Scientist: A glycine sits in a loop at the centre of this site, offering a binder only backbone. The target is a HAD family hydrolase from Corynebacterium, and the binder is a nanobody.

The target sequence is: MRALIVDYCGVLDGAEEDRRRWRKVLTAAKDAGYGTAILSNDPGGPGADPIRSWEDAGYVDTVVLSGEVGVDKPDPEIFRITADRLEVPVNDCILIDDSILNIKGAVESGLIGVYYQQFDRAIVEITGLLGLEGTF

The starting nanobody is: EVQLLESGGGEVQPGGSLRLSCAASGYIFSRFGMSWYRQAPGKQREWVSEIDSRGITFYAESVKGRFTISRDNAKNTLYLQMSSLRAEDTAVYYCAKPRSAIRPDDPSHWGQGTLVTVKP

The two are predicted to dock like this:
């Protein structure tokens, strides 16, 4: 695995405790040499400023918004666009998303899908897939 | 919230030196390239110098050999050492942060600026 791609709504927009833990996870992934991105079905514009703040702060390498690139999850093209920005093969990407349809589309496109329901469960799978050590 | 605050500007005679500082906060400073720009009265803002996250430096031809950009990642501070100052260096100097950590392109955040005046 070479990249971690994370949905925003339902994943990164939760309680402050979970957002702090996500910042720690994403920082650890980047420090371990993984590409990191947020991929969101979002129109863009000023309403996306909260999402972009994660890129501005350096927690992720890039933010991909469906309204800015012209395609939505689960279309395979948006996964290819995201992987291309990270300069990794699509097959080396992990998608964390709270939508079963997006996970299905990602798996059909060659990504590993992690269906997100809550941080404590997702983190076990993520750390196992990425070989990350430490407490999150 | 990303914040950039320049300091160190002032009045100097031709041939003099100044060191500008830019204190950065609200982001992981070491992951981003950083730039200096300047704007003389009545002119467009122009690029002066850049240092990437690895410490590689770039300069506008007009300042090459006279200005030195540097960074201290432990202090979250960007510097511009200016020497052999000339009247045409008179401007408000701005530090700038790019939009992306992996693609240095248009600045997304700016400081408020610090004035450098070179007088006879």

How do they meet?

Colleague: Nothing here is measured in a lab: the structures are computed, and each effect is judged from the predicted interface. Numbering runs sequentially along each chain, with no antibody scheme. That glycine is the target's Gly58. The binder's CDR1 loop covers target Ala57, Gly58 and Tyr59 and reaches Lys30 and Asp31 on a nearby helix, while CDR3 touches target Asp56 and Asp61.

Scientist: The first trial is R31D. Binder Arg31, in CDR1, lies against target Lys30, forms a salt bridge with Asp31 and hydrogen bonds to the Gly58 backbone. What happens?

Colleague: The substitution is expected to reduce affinity greatly. No reliable pose emerges, but aspartate would presumably lose both polar links and face a like charge.

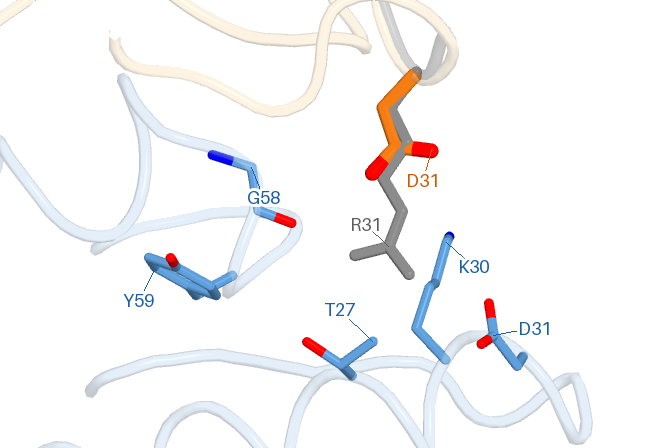
R31D overlaid on the starting pose near target Lys30, Asp31 and Gly58, with the old side chain gray, the new one orange and target residues blue. In every panel, a dashed line is a polar contact in that particular model; the text counts only contacts that most of the models share.

Scientist: And I28S? Binder Ile28, also in CDR1, touches target Tyr59 and shares a backbone hydrogen bond with Ala57.

Colleague: This is expected to be a much weaker binder than the start, and its placement is uncertain. Serine has the same backbone groups, so the likely loss is the hydrophobic side chain against Tyr59.

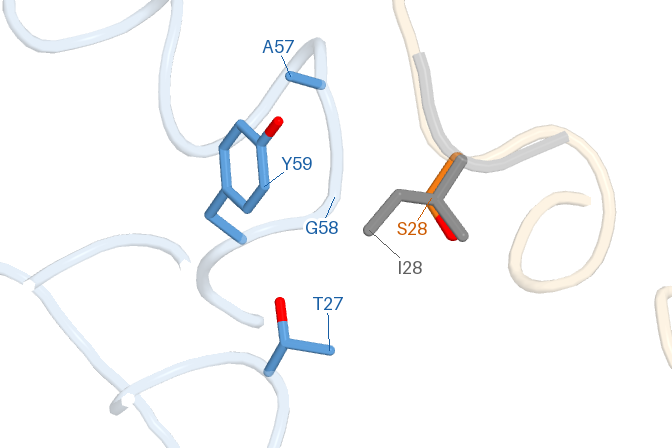
I28S on the starting pose, beside target Ala57 and Tyr59.

Scientist: R31K puts lysine where arginine meets target Lys30, Asp31 and Gly58. How does that fare?

Colleague: It is expected to reduce affinity sharply, with no dependable pose. Positive charge alone seems insufficient, perhaps because lysine cannot span Asp31 and the loop backbone as arginine's forked tip does.

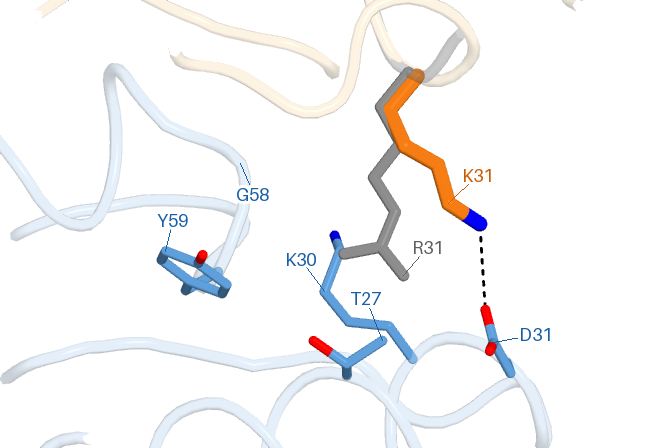
R31K with target Lys30, Asp31 and Gly58.

Scientist: What about G26K? This CDR1 glycine only grazes target Ala57.

Colleague: A far weaker binder is expected, so the start remains the incumbent. There is no trustworthy pose, and so faint a contact explains little. Glycine may permit a loop shape that lysine disfavors.

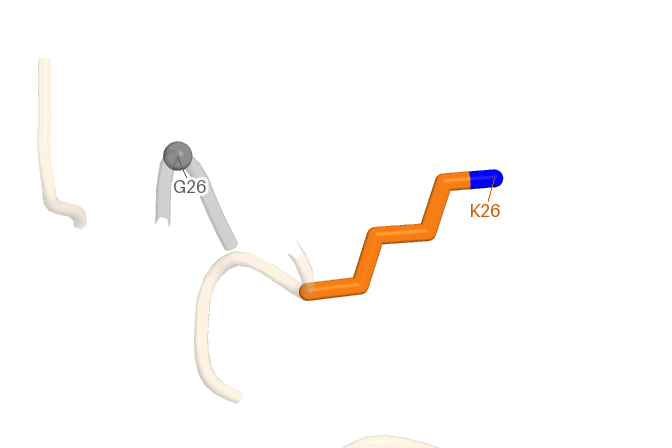
G26K on the starting pose, with no target residue near enough to draw.

Scientist: Next is A101I in CDR3, where the alanine has no consistent contact with the target.

Colleague: That is expected to enhance affinity, and the variant becomes the incumbent. Ile101 rests against target Gly58 and Asp61. Binder Ser100 also gains contact with target Glu55, and binder Ile102 with target Thr62 and Arg85. The larger side chain probably fills a gap and settles CDR3 against the surface.

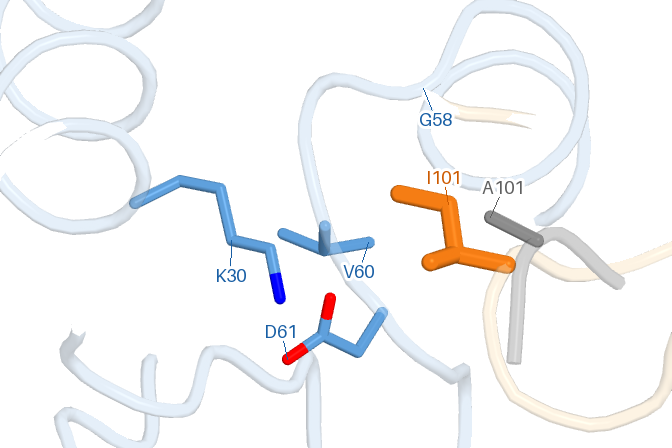
A101I with target Lys30, Gly58, Val60 and Asp61.

Scientist: Then comes I28F/R99D. Binder Ile28 meets target Ala57 and Tyr59, while Arg99 in CDR3 sits near the like charge of target Arg52.

Colleague: Together they are expected to reduce affinity greatly relative to the incumbent, and no clear pose results. Aspartate might relieve repulsion while phenylalanine crowds the target loop, but neither effect is isolated.

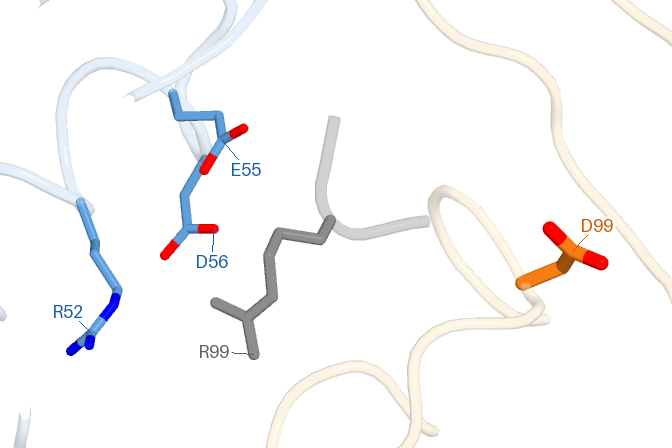
R99D on the incumbent's pose, near target Arg52, Glu55 and Asp56.

Scientist: What does R31F do, with a ring replacing the arginine that engages target Lys30, Asp31 and Gly58?

Colleague: The variant is expected to be a much weaker binder and cannot be placed with confidence. Phenylalanine makes neither the salt bridge nor the hydrogen bond, which may be costly in this background.

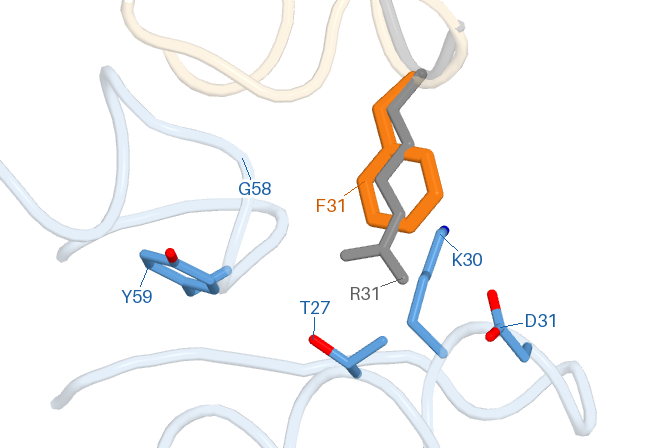
R31F on the incumbent's pose, near target Thr27, Lys30 and Asp31.

Scientist: And S30R/R31F? It replaces the same arginine along with its CDR1 neighbor Ser30, which has no lasting target contact.

Colleague: The pair is expected to reduce affinity steeply, leaving the A101I design as incumbent. The pose is unresolved, and an arginine next door apparently cannot stand in for the one removed.

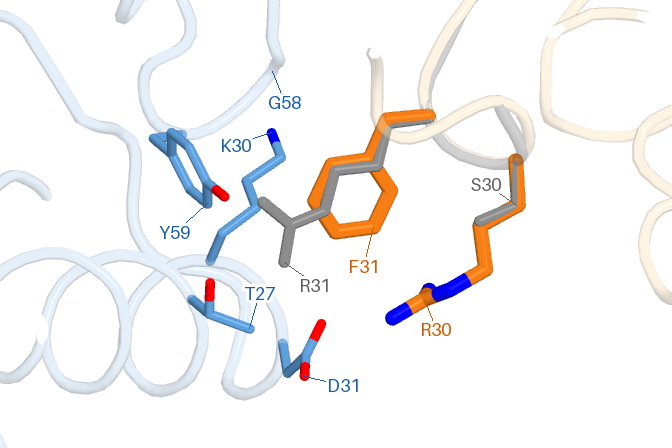
S30R/R31F on the incumbent's pose, near target Lys30, Asp31 and Tyr59.

Scientist: How about R31F/F58K? Alongside that same arginine, it changes binder Phe58 in CDR2, which has no regular contact with the target.

Colleague: This is expected to be a stronger binder, and both substitutions join A101I in the incumbent. Phe31 lies against target Thr27, Lys30 and Asp31, while Lys58 finds no steady partner. Since R31F alone fares so poorly, F58K makes the difference here, though the contacts don't explain how. An indirect effect on the nanobody's shape or charge is possible.

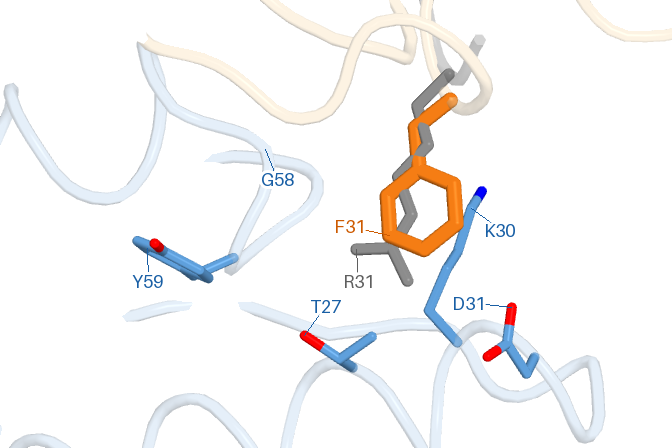
R31F with target Thr27, Lys30, Asp31 and Gly58.

Scientist: F31Y adds a hydroxyl to the ring touching target Thr27, Lys30 and Asp31. What follows?

Colleague: The hydroxyl is expected to enhance affinity, so Tyr31 is carried forward. It touches target Lys30 and Gly58 and hydrogen bonds to Asp31. Tyrosine likely combines the ring's packing with a polar partner for that carboxylate.

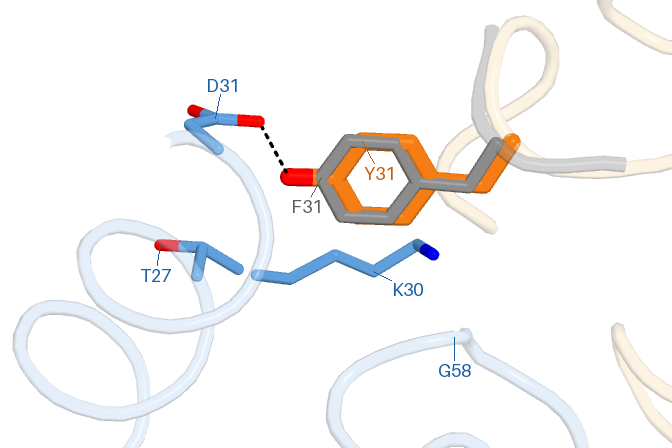
F31Y with target Lys30, Asp31 and Gly58.

Scientist: In CDR3, Lys97 hydrogen bonds to the backbone of target Asp56. What is the effect of K97H?

Colleague: Histidine is expected to reduce affinity greatly, and it yields no reliable pose. Shorter and usually neutral, it probably cannot replace lysine at that backbone carbonyl.

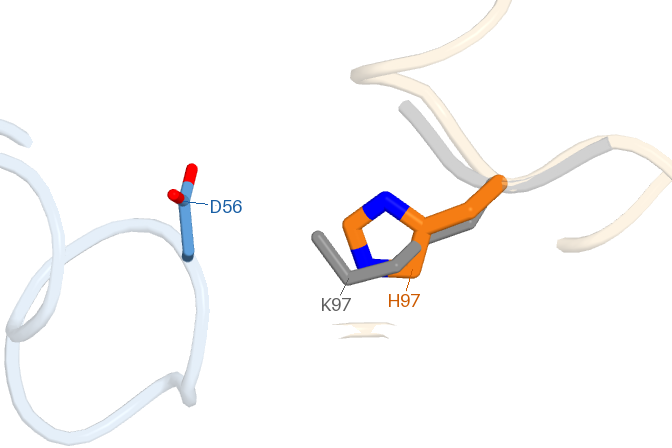
K97H on the incumbent's pose, beside target Asp56.

Scientist: And Y27Q, where the CDR1 tyrosine leans on target Ala57?

Colleague: A much weaker binder is expected, with its position on the target uncertain. Flexible, polar glutamine presumably covers the alanine less well than a flat ring.

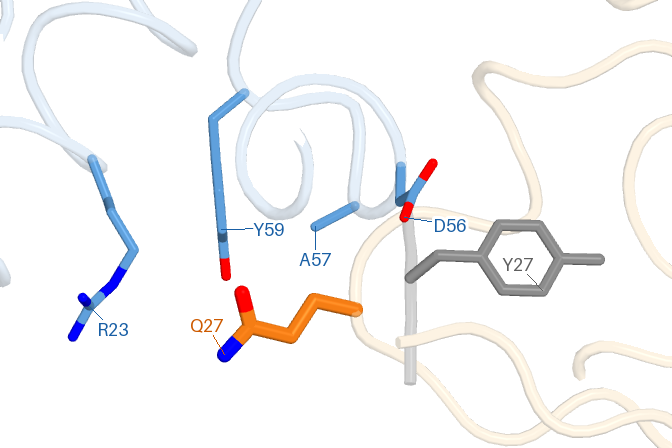
Y27Q on the incumbent's pose, near target Arg23, Asp56, Ala57 and Tyr59.

Scientist: What about Y27F, at that same contact with target Ala57?

Colleague: Affinity is expected to stay about the same, and the incumbent keeps Tyr27. Phenylalanine still touches Ala57, suggesting that the ring matters here and the hydroxyl adds little.

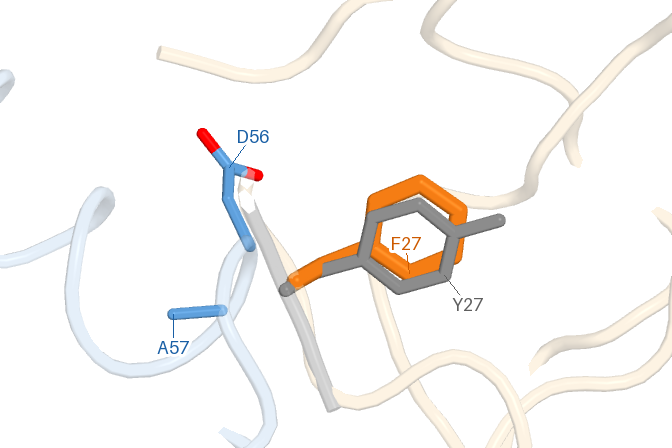
Y27F with target Asp56 and Ala57.

Scientist: I28T changes the isoleucine that meets target Tyr59 and the Ala57 backbone. How does it compare?

Colleague: It is expected to reduce affinity severely, and no convincing pose appears. Threonine is branched like isoleucine but smaller and polar, so, as with serine, lost hydrophobic bulk is the likely cause.

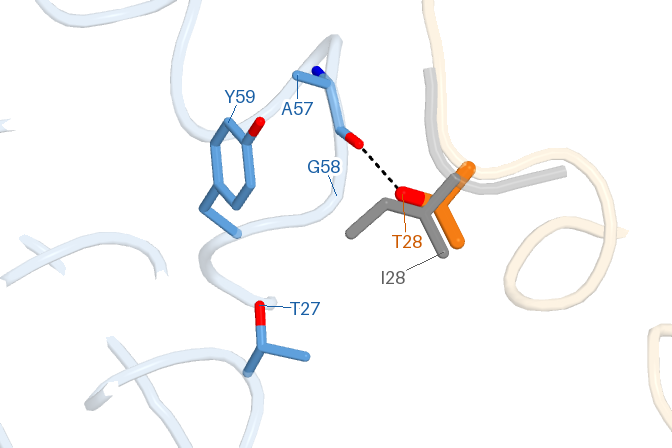
I28T on the incumbent's pose, beside target Ala57 and Tyr59.

Scientist: And Y31I? The tyrosine touches target Lys30 and Gly58 and hydrogen bonds to Asp31.

Colleague: That variant is expected to be a far weaker binder, so the incumbent stands. Its pose is unsettled. A lost hydrogen bond is probably only part of the reason, since phenylalanine is tolerated in this background. Isoleucine also lacks the ring's reach and flat face.

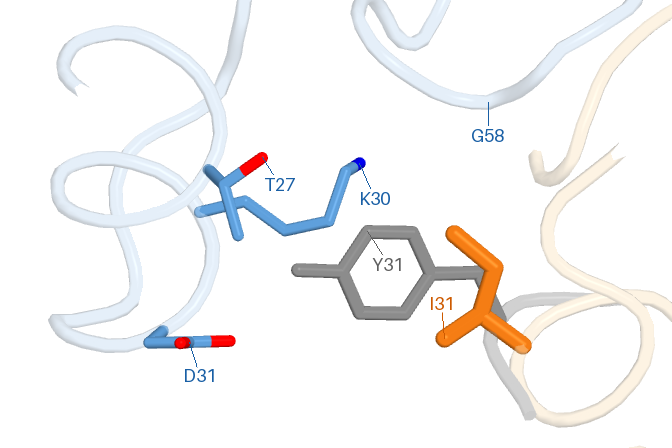
Y31I on the incumbent's pose, near target Lys30, Asp31 and Gly58.

Scientist: Which design comes out best overall?

Colleague: The one carrying R31Y/F58K/A101I, which is expected to be a much stronger binder than the start and has a confidently predicted interface.

Its sequence is: EVQLLESGGGEVQPGGSLRLSCAASGYIFSYFGMSWYRQAPGKQREWVSEIDSRGITKYAESVKGRFTISRDNAKNTLYLQMSSLRAEDTAVYYCAKPRSIIRPDDPSHWGQGTLVTVKP

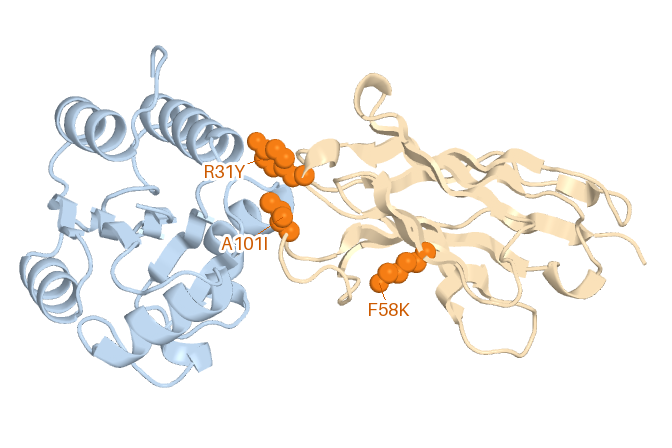
The whole complex, with the target pale blue, the binder pale orange and the R31Y/F58K/A101I side chains as orange spheres.

Scientist: So what does this target want from a binder?

Colleague: The predictions favor close cover of the target's Ala57 to Asp61 stretch, with hydrogen bonds on either side. In CDR1, that means an aromatic ring at position 27 over target Ala57, isoleucine at 28 against target Tyr59, and tyrosine at 31 reaching target Asp31. A ring at 31 is favored only in designs that also carry binder Lys58, whose role is unexplained.

In CDR3, they favor lysine at 97 for the target's Asp56 backbone and hydrophobic bulk at 101, where isoleucine meets target Lys30, Gly58 and Asp61. Binder Phe32, Arg99, Ser100, Ile102 and His109 also make contacts, though no trial isolates them.

The predictions argue against lysine at binder position 26, glutamine at 27, small polar residues at 28, histidine at 97, and aspartate, lysine or isoleucine at 31.